Student: The target is the DUF6362 domain-containing protein from Alphaproteobacteria.
Target sequence: METSVPDQILARLTEAVEVIAVTGKGDGPRAVLASWPECQGKIARRRRTYPPRAISRAEEAITWFSLIEDPDARRALQFEVMCKAGGGKFSRICEKYGWKRSTVTSRNKAVLRRLAKRLGEESPVDH
Starting minibinder: QEEEEEDEEEEERQLRILMLILSFLKEILVFFYEQGDEEGYEQFLEEFKSALKAYRKYRARLA

Structure prediction before any mutation:
């Protein structure tokens, strides 16, 4: 029933990319995921606007990618999150770039656990 | 007055969204360059240029 902290982080990152993939009012860019079919599932443009709290959460969560020091790990997680947000299959990305799916997926899970630990440490409430 | 404040808040929200898009696209462009994925690079560069154009237009309206 309860969602683990790493899963909560993944959900926050996914929301952030969903916010990025939406064009608000005006003549903004097309959704970034529409230009890249490997991250697309079926045709799905979700909402055209997001509430202010979702935007604030996205602003915070996007910065969490920079906490991942290894650029290969950072990008692999970014692509998995992009696929999750767009409904596509991460295995297609792995195939395209020659990544071993099981290795990268396991590393992405470890990265999420590390993020959960680090984000908890940045809120020291006791000693 | 409320209507004008709501319009300014909406414009600021759109500007914040555009800043997120630019930051995220920059990271992806670097990856495509490093991988030699010219098709991906060209596609995302077009999205980046479009977002930058919208960002500049939006920012000018708030200035």
């Amino acid at each position: 029933m309860e969602t683990s902290v790493p899963d909560q982080i993944l959900a926050r990152l996914t929301e952030a990319v969903e916010v990025i993939a939406v064009t608000g009012k005006g003549d903004g860019p097309r959704a970034v995921l529409a230009s890249w079919p490997e991250c697309q599932g079926k045709i799905a443009r979700r909402r055209r606007t997001y509430p202010p709290r979702a935007i604030s959460r996205a602003e915070e969560a996007i910065t969490w990618f920079s906490l991942i020091e290894d650029p290969d790990a950072r990008r692999a997680l970014q692509f998995e999150v992009m696929c999750k947000a767009g409904g596509g299959k991460f295995s297609r990305i792995c195939e395209k770039y020659g990544w071993k799916r099981s290795t990268v997926t396991s590393r992405n899970k470890a990265v999420l656990r590390r993020l959960a630990k680090r984000l908890g440490e940045e809120s020291p409430v006791d000693h | 007055q409320e209507e004008e404040e709501e319009d300014e808040e909406e414009e600021e929200r759109q500007l914040r969204i555009l800043m997120l898009i630019l930051s995220f696209l920059k990271e992806i462009l670097v990856f495509f360059y490093e991988q030699g994925d010219e098709e991906g690079y060209e596609q995302f560069l077009e999205e980046f240029k479009s977002a930058l154009k919208a960002y500049r237009k939006y920012r000018a309206r708030l200035a």

Tutor: Every structure and outcome we discuss is a model's prediction, not a laboratory result.

Student: Take Q35I/F44T/E47M first. In the binder's helix 1, Q35 packs on the target's Y97. In helix 2, F44 packs on W36 and E47 hydrogen-bonds to S35. Does the triple mutant improve affinity for the target?

Tutor: No, predicted affinity drops, so the starting design remains the baseline. The model settles on no reliable placement for the mutant, so there are no new contacts to read. One possible reason is that M47 can't replace the hydrogen bond E47 makes to S35, but the three changes can't be separated.

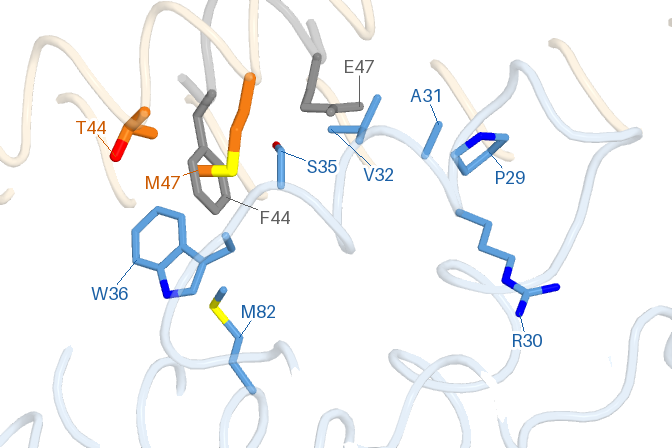
Close-up of E47M and F44T, with the old side chains in gray, the new ones in orange and target residues P29, R30, A31, V32, S35, W36 and M82 in blue. Each close-up shows one of several predicted models, with close polar atoms joined by dashes; the discussion ignores those that don't recur across predictions.

Student: Next is E27D/Q35Y/S50V. E27, in helix 1, forms a salt bridge with the target's R74. Q35 packs on Y97, and S50, in helix 2, packs on P29. Is this mutant a poorer binder than the baseline?

Tutor: No, it is predicted to be an equivalent binder, and the baseline stays. D27 keeps the salt bridge with R74. Y35 still packs on Y97 and adds a side-chain hydrogen bond to that residue's backbone. V50 touches G28 as well as P29, and F44 now reaches S35. Position 27 probably tolerates the swap because both acids carry the same negative charge.

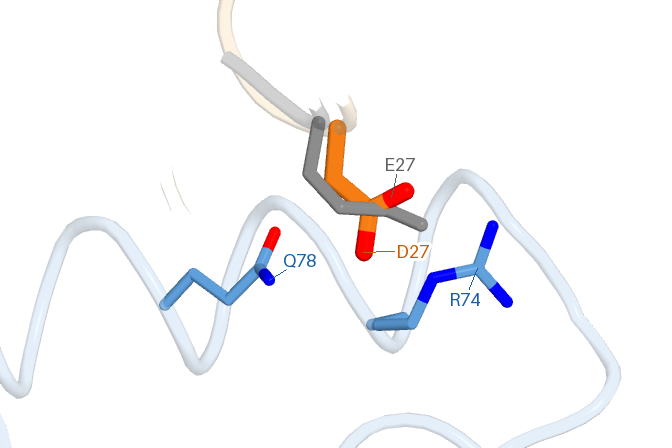
Close-up of E27D beside target residues R74 and Q78.

Student: What does F24I alone do to binding? F24 is in helix 1, against V17, I20 and M82 on the target's helices.

Tutor: It is unfavourable: binding is predicted to suffer, and the baseline is unchanged. The mutant gets no dependable pose, so its contacts are unknown. Isoleucine is still hydrophobic but smaller than phenylalanine, so it may fill this pocket less well.

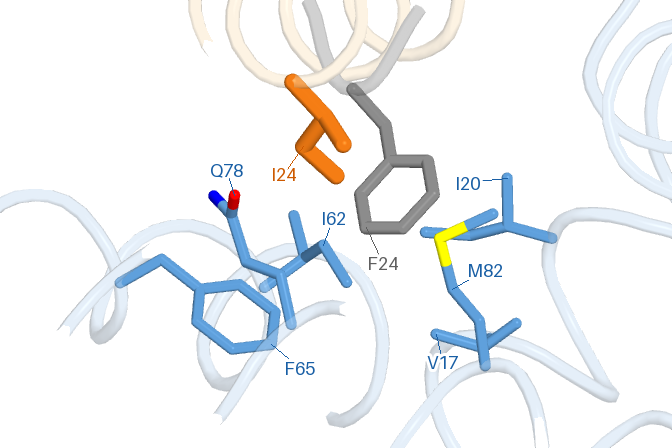
Close-up of F24I with target residues V17, I20, I62, F65, Q78 and M82.

Student: Now F31E. F31, also in helix 1, packs on R75, F79, Y97 and W99. Which binds more tightly, the mutant or the baseline?

Tutor: The baseline, according to the prediction, so F31 stays. Again the mutant has no trustworthy pose. The likely problem is a negative charge placed among three aromatic residues. R75 is nearby and positively charged, but that evidently doesn't compensate.

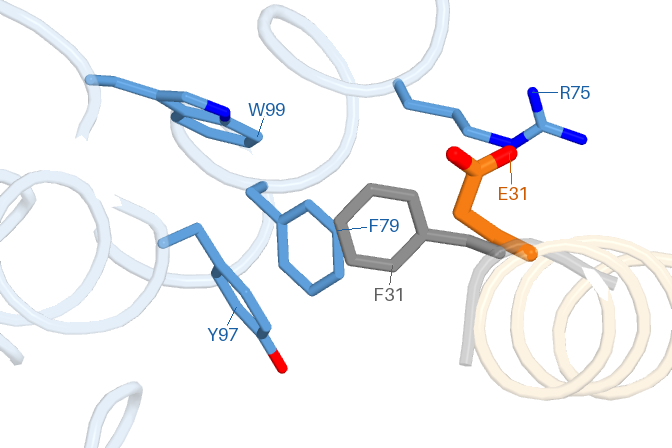
Close-up of F31E, with the variant laid onto the earlier design's pose, near target residues R75, F79, Y97 and W99.

Student: Does Q14L/D37Q/Q43S improve affinity? Q14, in helix 1, has no lasting contact with the target. D37, in the loop between the helices, forms a salt bridge with K96 and a hydrogen bond to Y97. Q43, in helix 2, only grazes S35 and W36.

Tutor: No, affinity is predicted to fall, and none of the three is kept. No reliable pose emerges. Glutamine is neutral, so Q37 can't form a salt bridge with K96; that may contribute, though the changes came together.

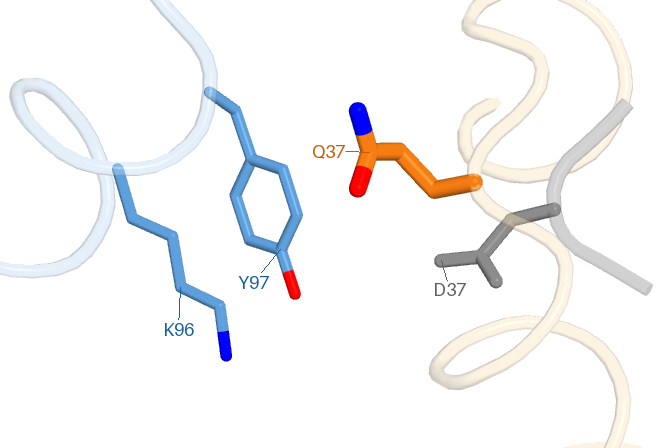
Close-up of D37Q with target residues K96 and Y97.

Student: Is R16V a poorer binder than the baseline? R16 is in helix 1. It packs on I55 and E59, hydrogen-bonds to S56 and forms a salt bridge with E59.

Tutor: No, the two are predicted to be equivalent, so the baseline keeps R16. V16 still packs on I55 and E59 but loses both polar contacts, while F24 gains contact with F65. Perhaps the hydrophobic contacts offset the lost polar ones.

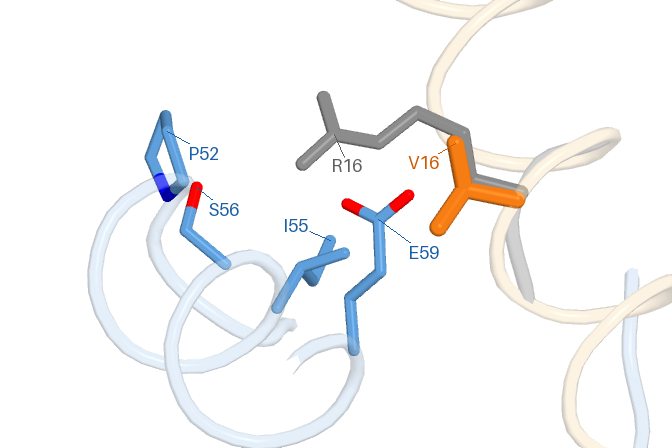
Close-up of R16V with target residues P52, I55, S56 and E59.

Student: And the effect of E34L? E34, in helix 1, forms a salt bridge with R75.

Tutor: Neutral: predicted binding is unaltered, and the baseline stands. L34 finds no stable partner on the target, and S50 no longer packs on P29. The salt bridge from E34 therefore seems to contribute little.

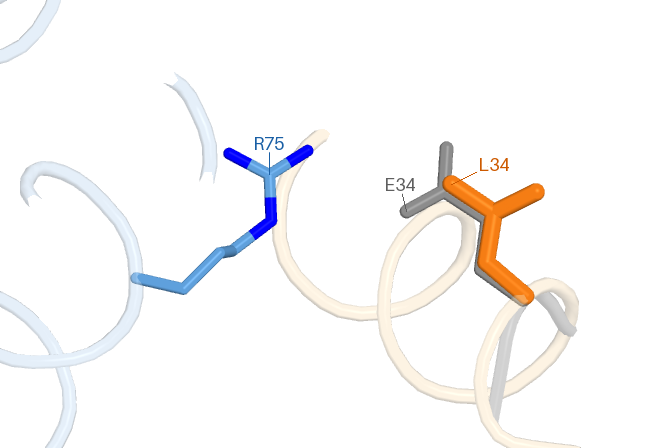
Close-up of E34L beside target residue R75.

Student: Compare S23I/E27D/F32L with the baseline. All three positions are in helix 1. S23 has no steady contact, E27 pairs with R74, and F32 packs on W36 and F79.

Tutor: The mutant is predicted to bind more tightly, so I23, D27 and L32 join the baseline. I23 now packs on I62. D27 forms salt bridges with both R74 and R75, and packs on R74. L32 keeps W36 but loses F79. Elsewhere, F24 gains F65 and Q78, and D37 packs on Y97. The new hydrophobic contact at 23 may help, but no single change can be credited.

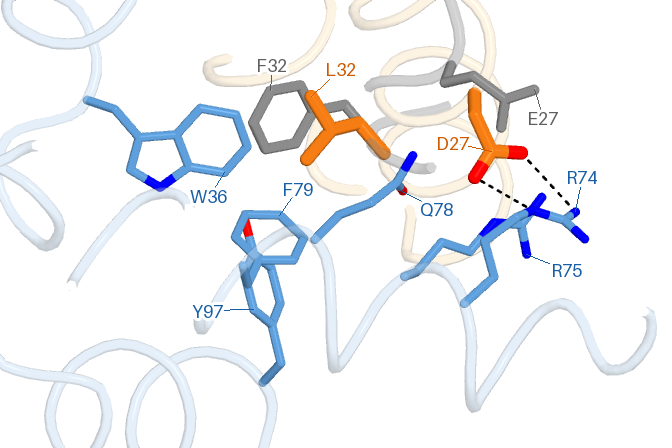
Close-up of E27D and F32L with target residues W36, R74, R75, Q78, F79 and Y97.

Student: On that new baseline, does D27Q/E34P/F44W improve affinity? D27 pairs with R74 and R75, E34 with R75, and F44 packs on W36.

Tutor: No, predicted affinity drops, and the baseline holds. Q27 hydrogen-bonds to R75 through its backbone and to Q78 through its side chain. P34 touches nothing consistently, and W44 stays on W36. I28 loses F79, and E47 loses its hydrogen bond to S35. Proline fits poorly inside a helix, which may be part of the trouble.

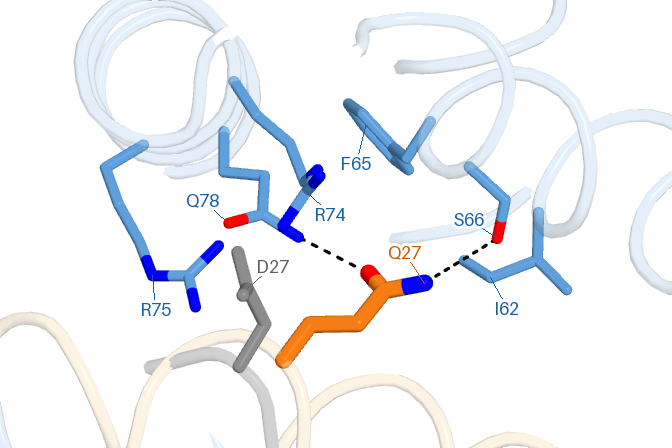
Close-up of D27Q with target residues I62, F65, S66, R74, R75 and Q78.

Student: Is R13D/M19R/F44S a poorer binder? R13, in helix 1, packs on I55; M19, in the same helix, has no steady contact; F44, in helix 2, packs on W36.

Tutor: No, it is predicted to be a better one, and D13, R19 and S44 enter the baseline. D13 still packs on I55, and R19 remains without a partner. S44 hydrogen-bonds to S35, and so does the backbone of G40. E47's side chain switches from S35 to the backbone of R30, and I21 gains V32. A small polar residue at 44 plausibly suits the neighbouring serine, but the changes aren't isolated.

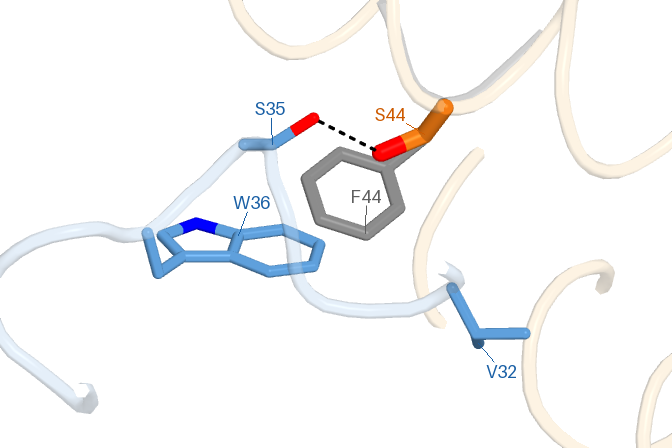
Close-up of F44S with target residues V32, S35 and W36.

Student: Characterise E10L/D37N/A51K. E10, in helix 1, has no steady contact. D37 pairs with K96 and both hydrogen-bonds to and packs on Y97. A51, in helix 2, packs on P29.

Tutor: Unfavourable, and by a large margin: predicted binding suffers badly, so the baseline stays. L10 gains nothing, N37 has only faint contact with K96 and Y97, and K51 loses P29. I17 gains T23, but I21 loses P29, and I28 loses Q78 and F79. Neutral N37 can't keep the salt bridge, which may be one factor among several.

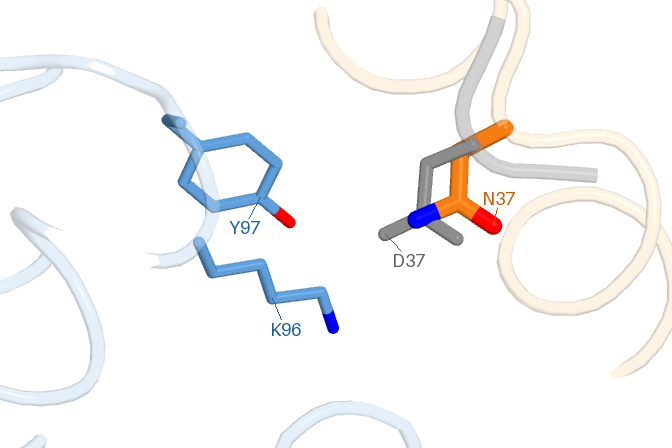
Close-up of D37N with target residues K96 and Y97.

Student: How does I28L compare with the baseline? I28, in helix 1, packs on W36, Q78 and F79.

Tutor: The mutant is predicted to bind more tightly, so L28 is carried forward. It keeps W36 and F79 and exchanges Q78 for M82. F24 gains I62 but loses Q78, while R16 loses its packing on E59 and L20 loses I62. Leucine is the same size as isoleucine but branches differently, which may let it meet hydrophobic M82 instead of polar Q78.

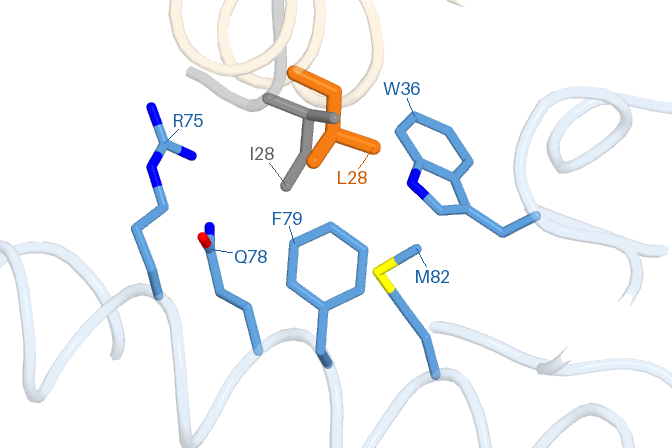
Close-up of I28L with target residues W36, R75, Q78, F79 and M82.

Student: Does I17E/Q43E/A54M improve affinity? I17, in helix 1, packs on V19 and I55. In helix 2, Q43 lightly touches A34 and S35, and A54 packs on D27.

Tutor: No, predicted affinity falls sharply, and the baseline is kept. The binder takes a different pose. E17 now packs on G88, K89, R92 and I93, with a salt bridge to R92 and a side-chain hydrogen bond to the backbone of K89. E43 grazes S66, and M54 packs on K96 and Y97. A charged E17 probably suits the original V19 and I55 surface poorly, though the other changes may matter too.

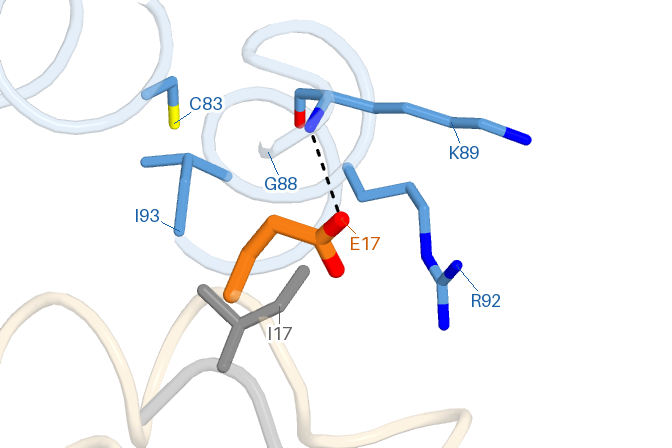
Close-up of I17E, with the old binder laid onto the new pose, near target residues C83, G88, K89, R92 and I93.

Student: Is Q43G alone a poorer binder? Q43 has only that light contact with A34 and S35.

Tutor: Yes, it is predicted to be poorer, so Q43 stays. G43 still brushes S35. D37 regains its salt bridge with K96 and hydrogen bond to Y97, and Y58 packs on D27, but F24 loses I62. The contacts don't clearly explain the result; glycine's flexibility may loosen helix 2.

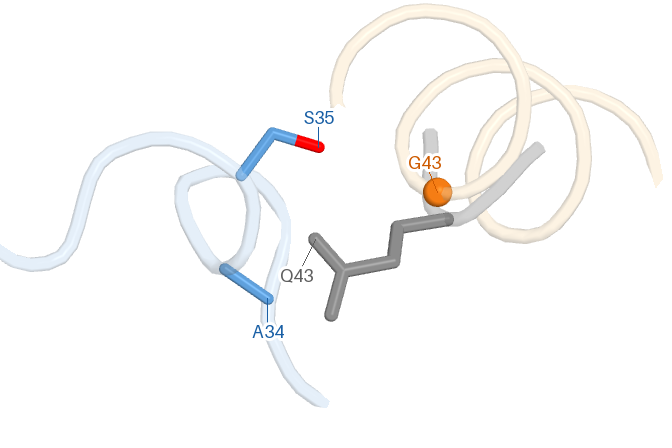
Close-up of Q43G with target residues A34 and S35.

Student: What about E2G/L15T/F24I? E2 and L15, both in helix 1, have no steady contacts. F24 packs on V17, I20, I62 and M82.

Tutor: Neutral: binding is predicted to be unaltered, and the baseline remains. G2 and T15 still touch nothing lasting. I24 packs on I20, I62 and F65, losing V17 and M82. R16 regains packing on E59, L20 regains I62, and D27 gains a salt bridge with R74 but loses its backbone hydrogen bond to R75. These gains may offset the smaller side chain at 24.

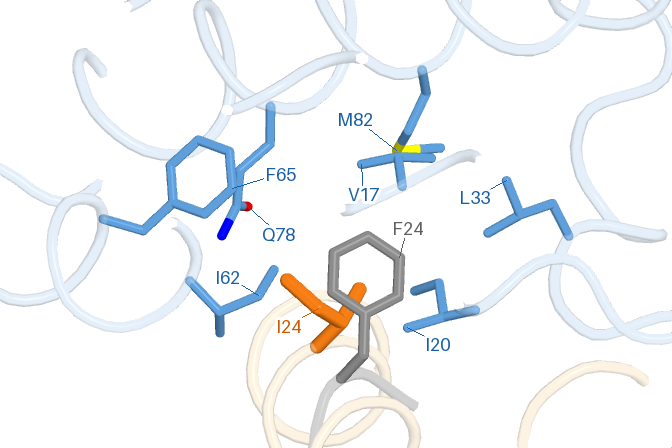
Close-up of F24I with target residues V17, I20, L33, I62, F65, Q78 and M82.

Student: Finally, compare L32F with the baseline. L32 packs on W36.

Tutor: The baseline is predicted to bind far more tightly, so L32 stays. F32 also packs on W36. L18 gains P29, D37 hydrogen-bonds to Y97, and Q43 packs on S35. However, F24 loses I62, G40 loses its backbone hydrogen bond to S35, and E47 loses the one to R30's backbone. The bulkier ring may disturb these neighbours.

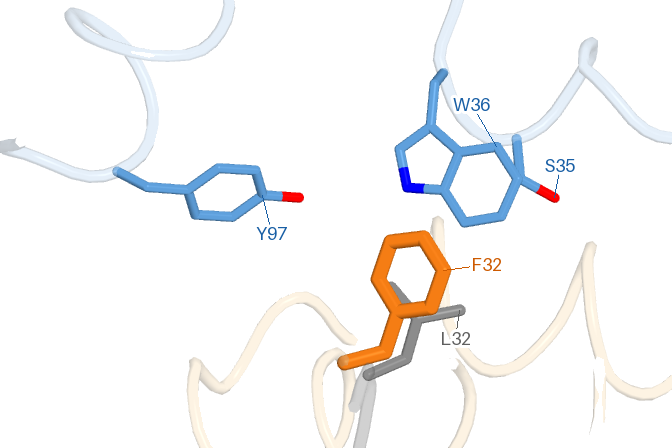
Close-up of L32F with target residues S35, W36 and Y97.

Student: So which design ends up best?

Tutor: The baseline carrying R13D/M19R/S23I/E27D/I28L/F32L/F44S, predicted to bind far better than the start.
Final sequence: QEEEEEDEEEEEDQLRILRLILIFLKDLLVFLYEQGDEEGYEQSLEEFKSALKAYRKYRARLA

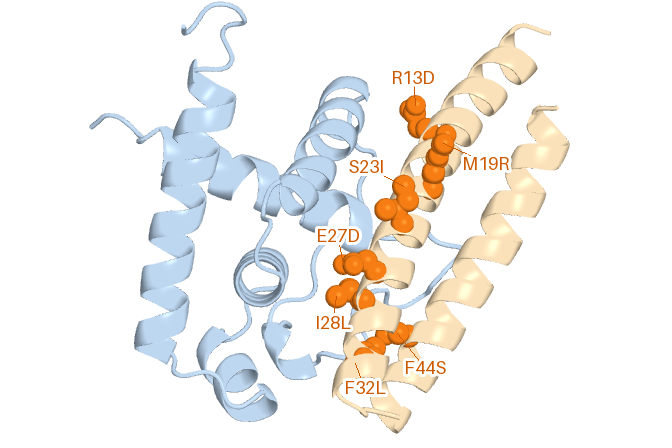
The whole final complex, with the target in pale blue, the binder in pale orange and the side chains that differ from the start as orange spheres.

Student: What does this target want from a binder?

Tutor: The predictions favor a hydrophobic face on helix 1. Keep aromatic F31 against F79, Y97 and W99, since a charge there is costly. Keep I17 hydrophobic too, although its glutamate swap came with other changes. F24 is the safer choice at 24: isoleucine alone hurts the starting design but is tolerated later alongside two other changes. Leucine is favored at 28 and 32, where the single swaps are clearest. I23 is promising but never isolated.

Around that face, matched polarity helps. An acid at 27 suits R74 and R75, with glutamate and aspartate both workable. S44 and E47 suit the S35 and R30 stretch, though neither is tested alone. D37 can pair with K96, and both neutral swaps there fall in losing groups; yet the Q43G mutant has that salt bridge and still loses, so it isn't sufficient.

Positions 16 and 34 look forgiving, as valine and leucine respectively change little. Avoid glycine at 43, and be wary of proline at 34 and lysine at 51, which appear only in losing combinations.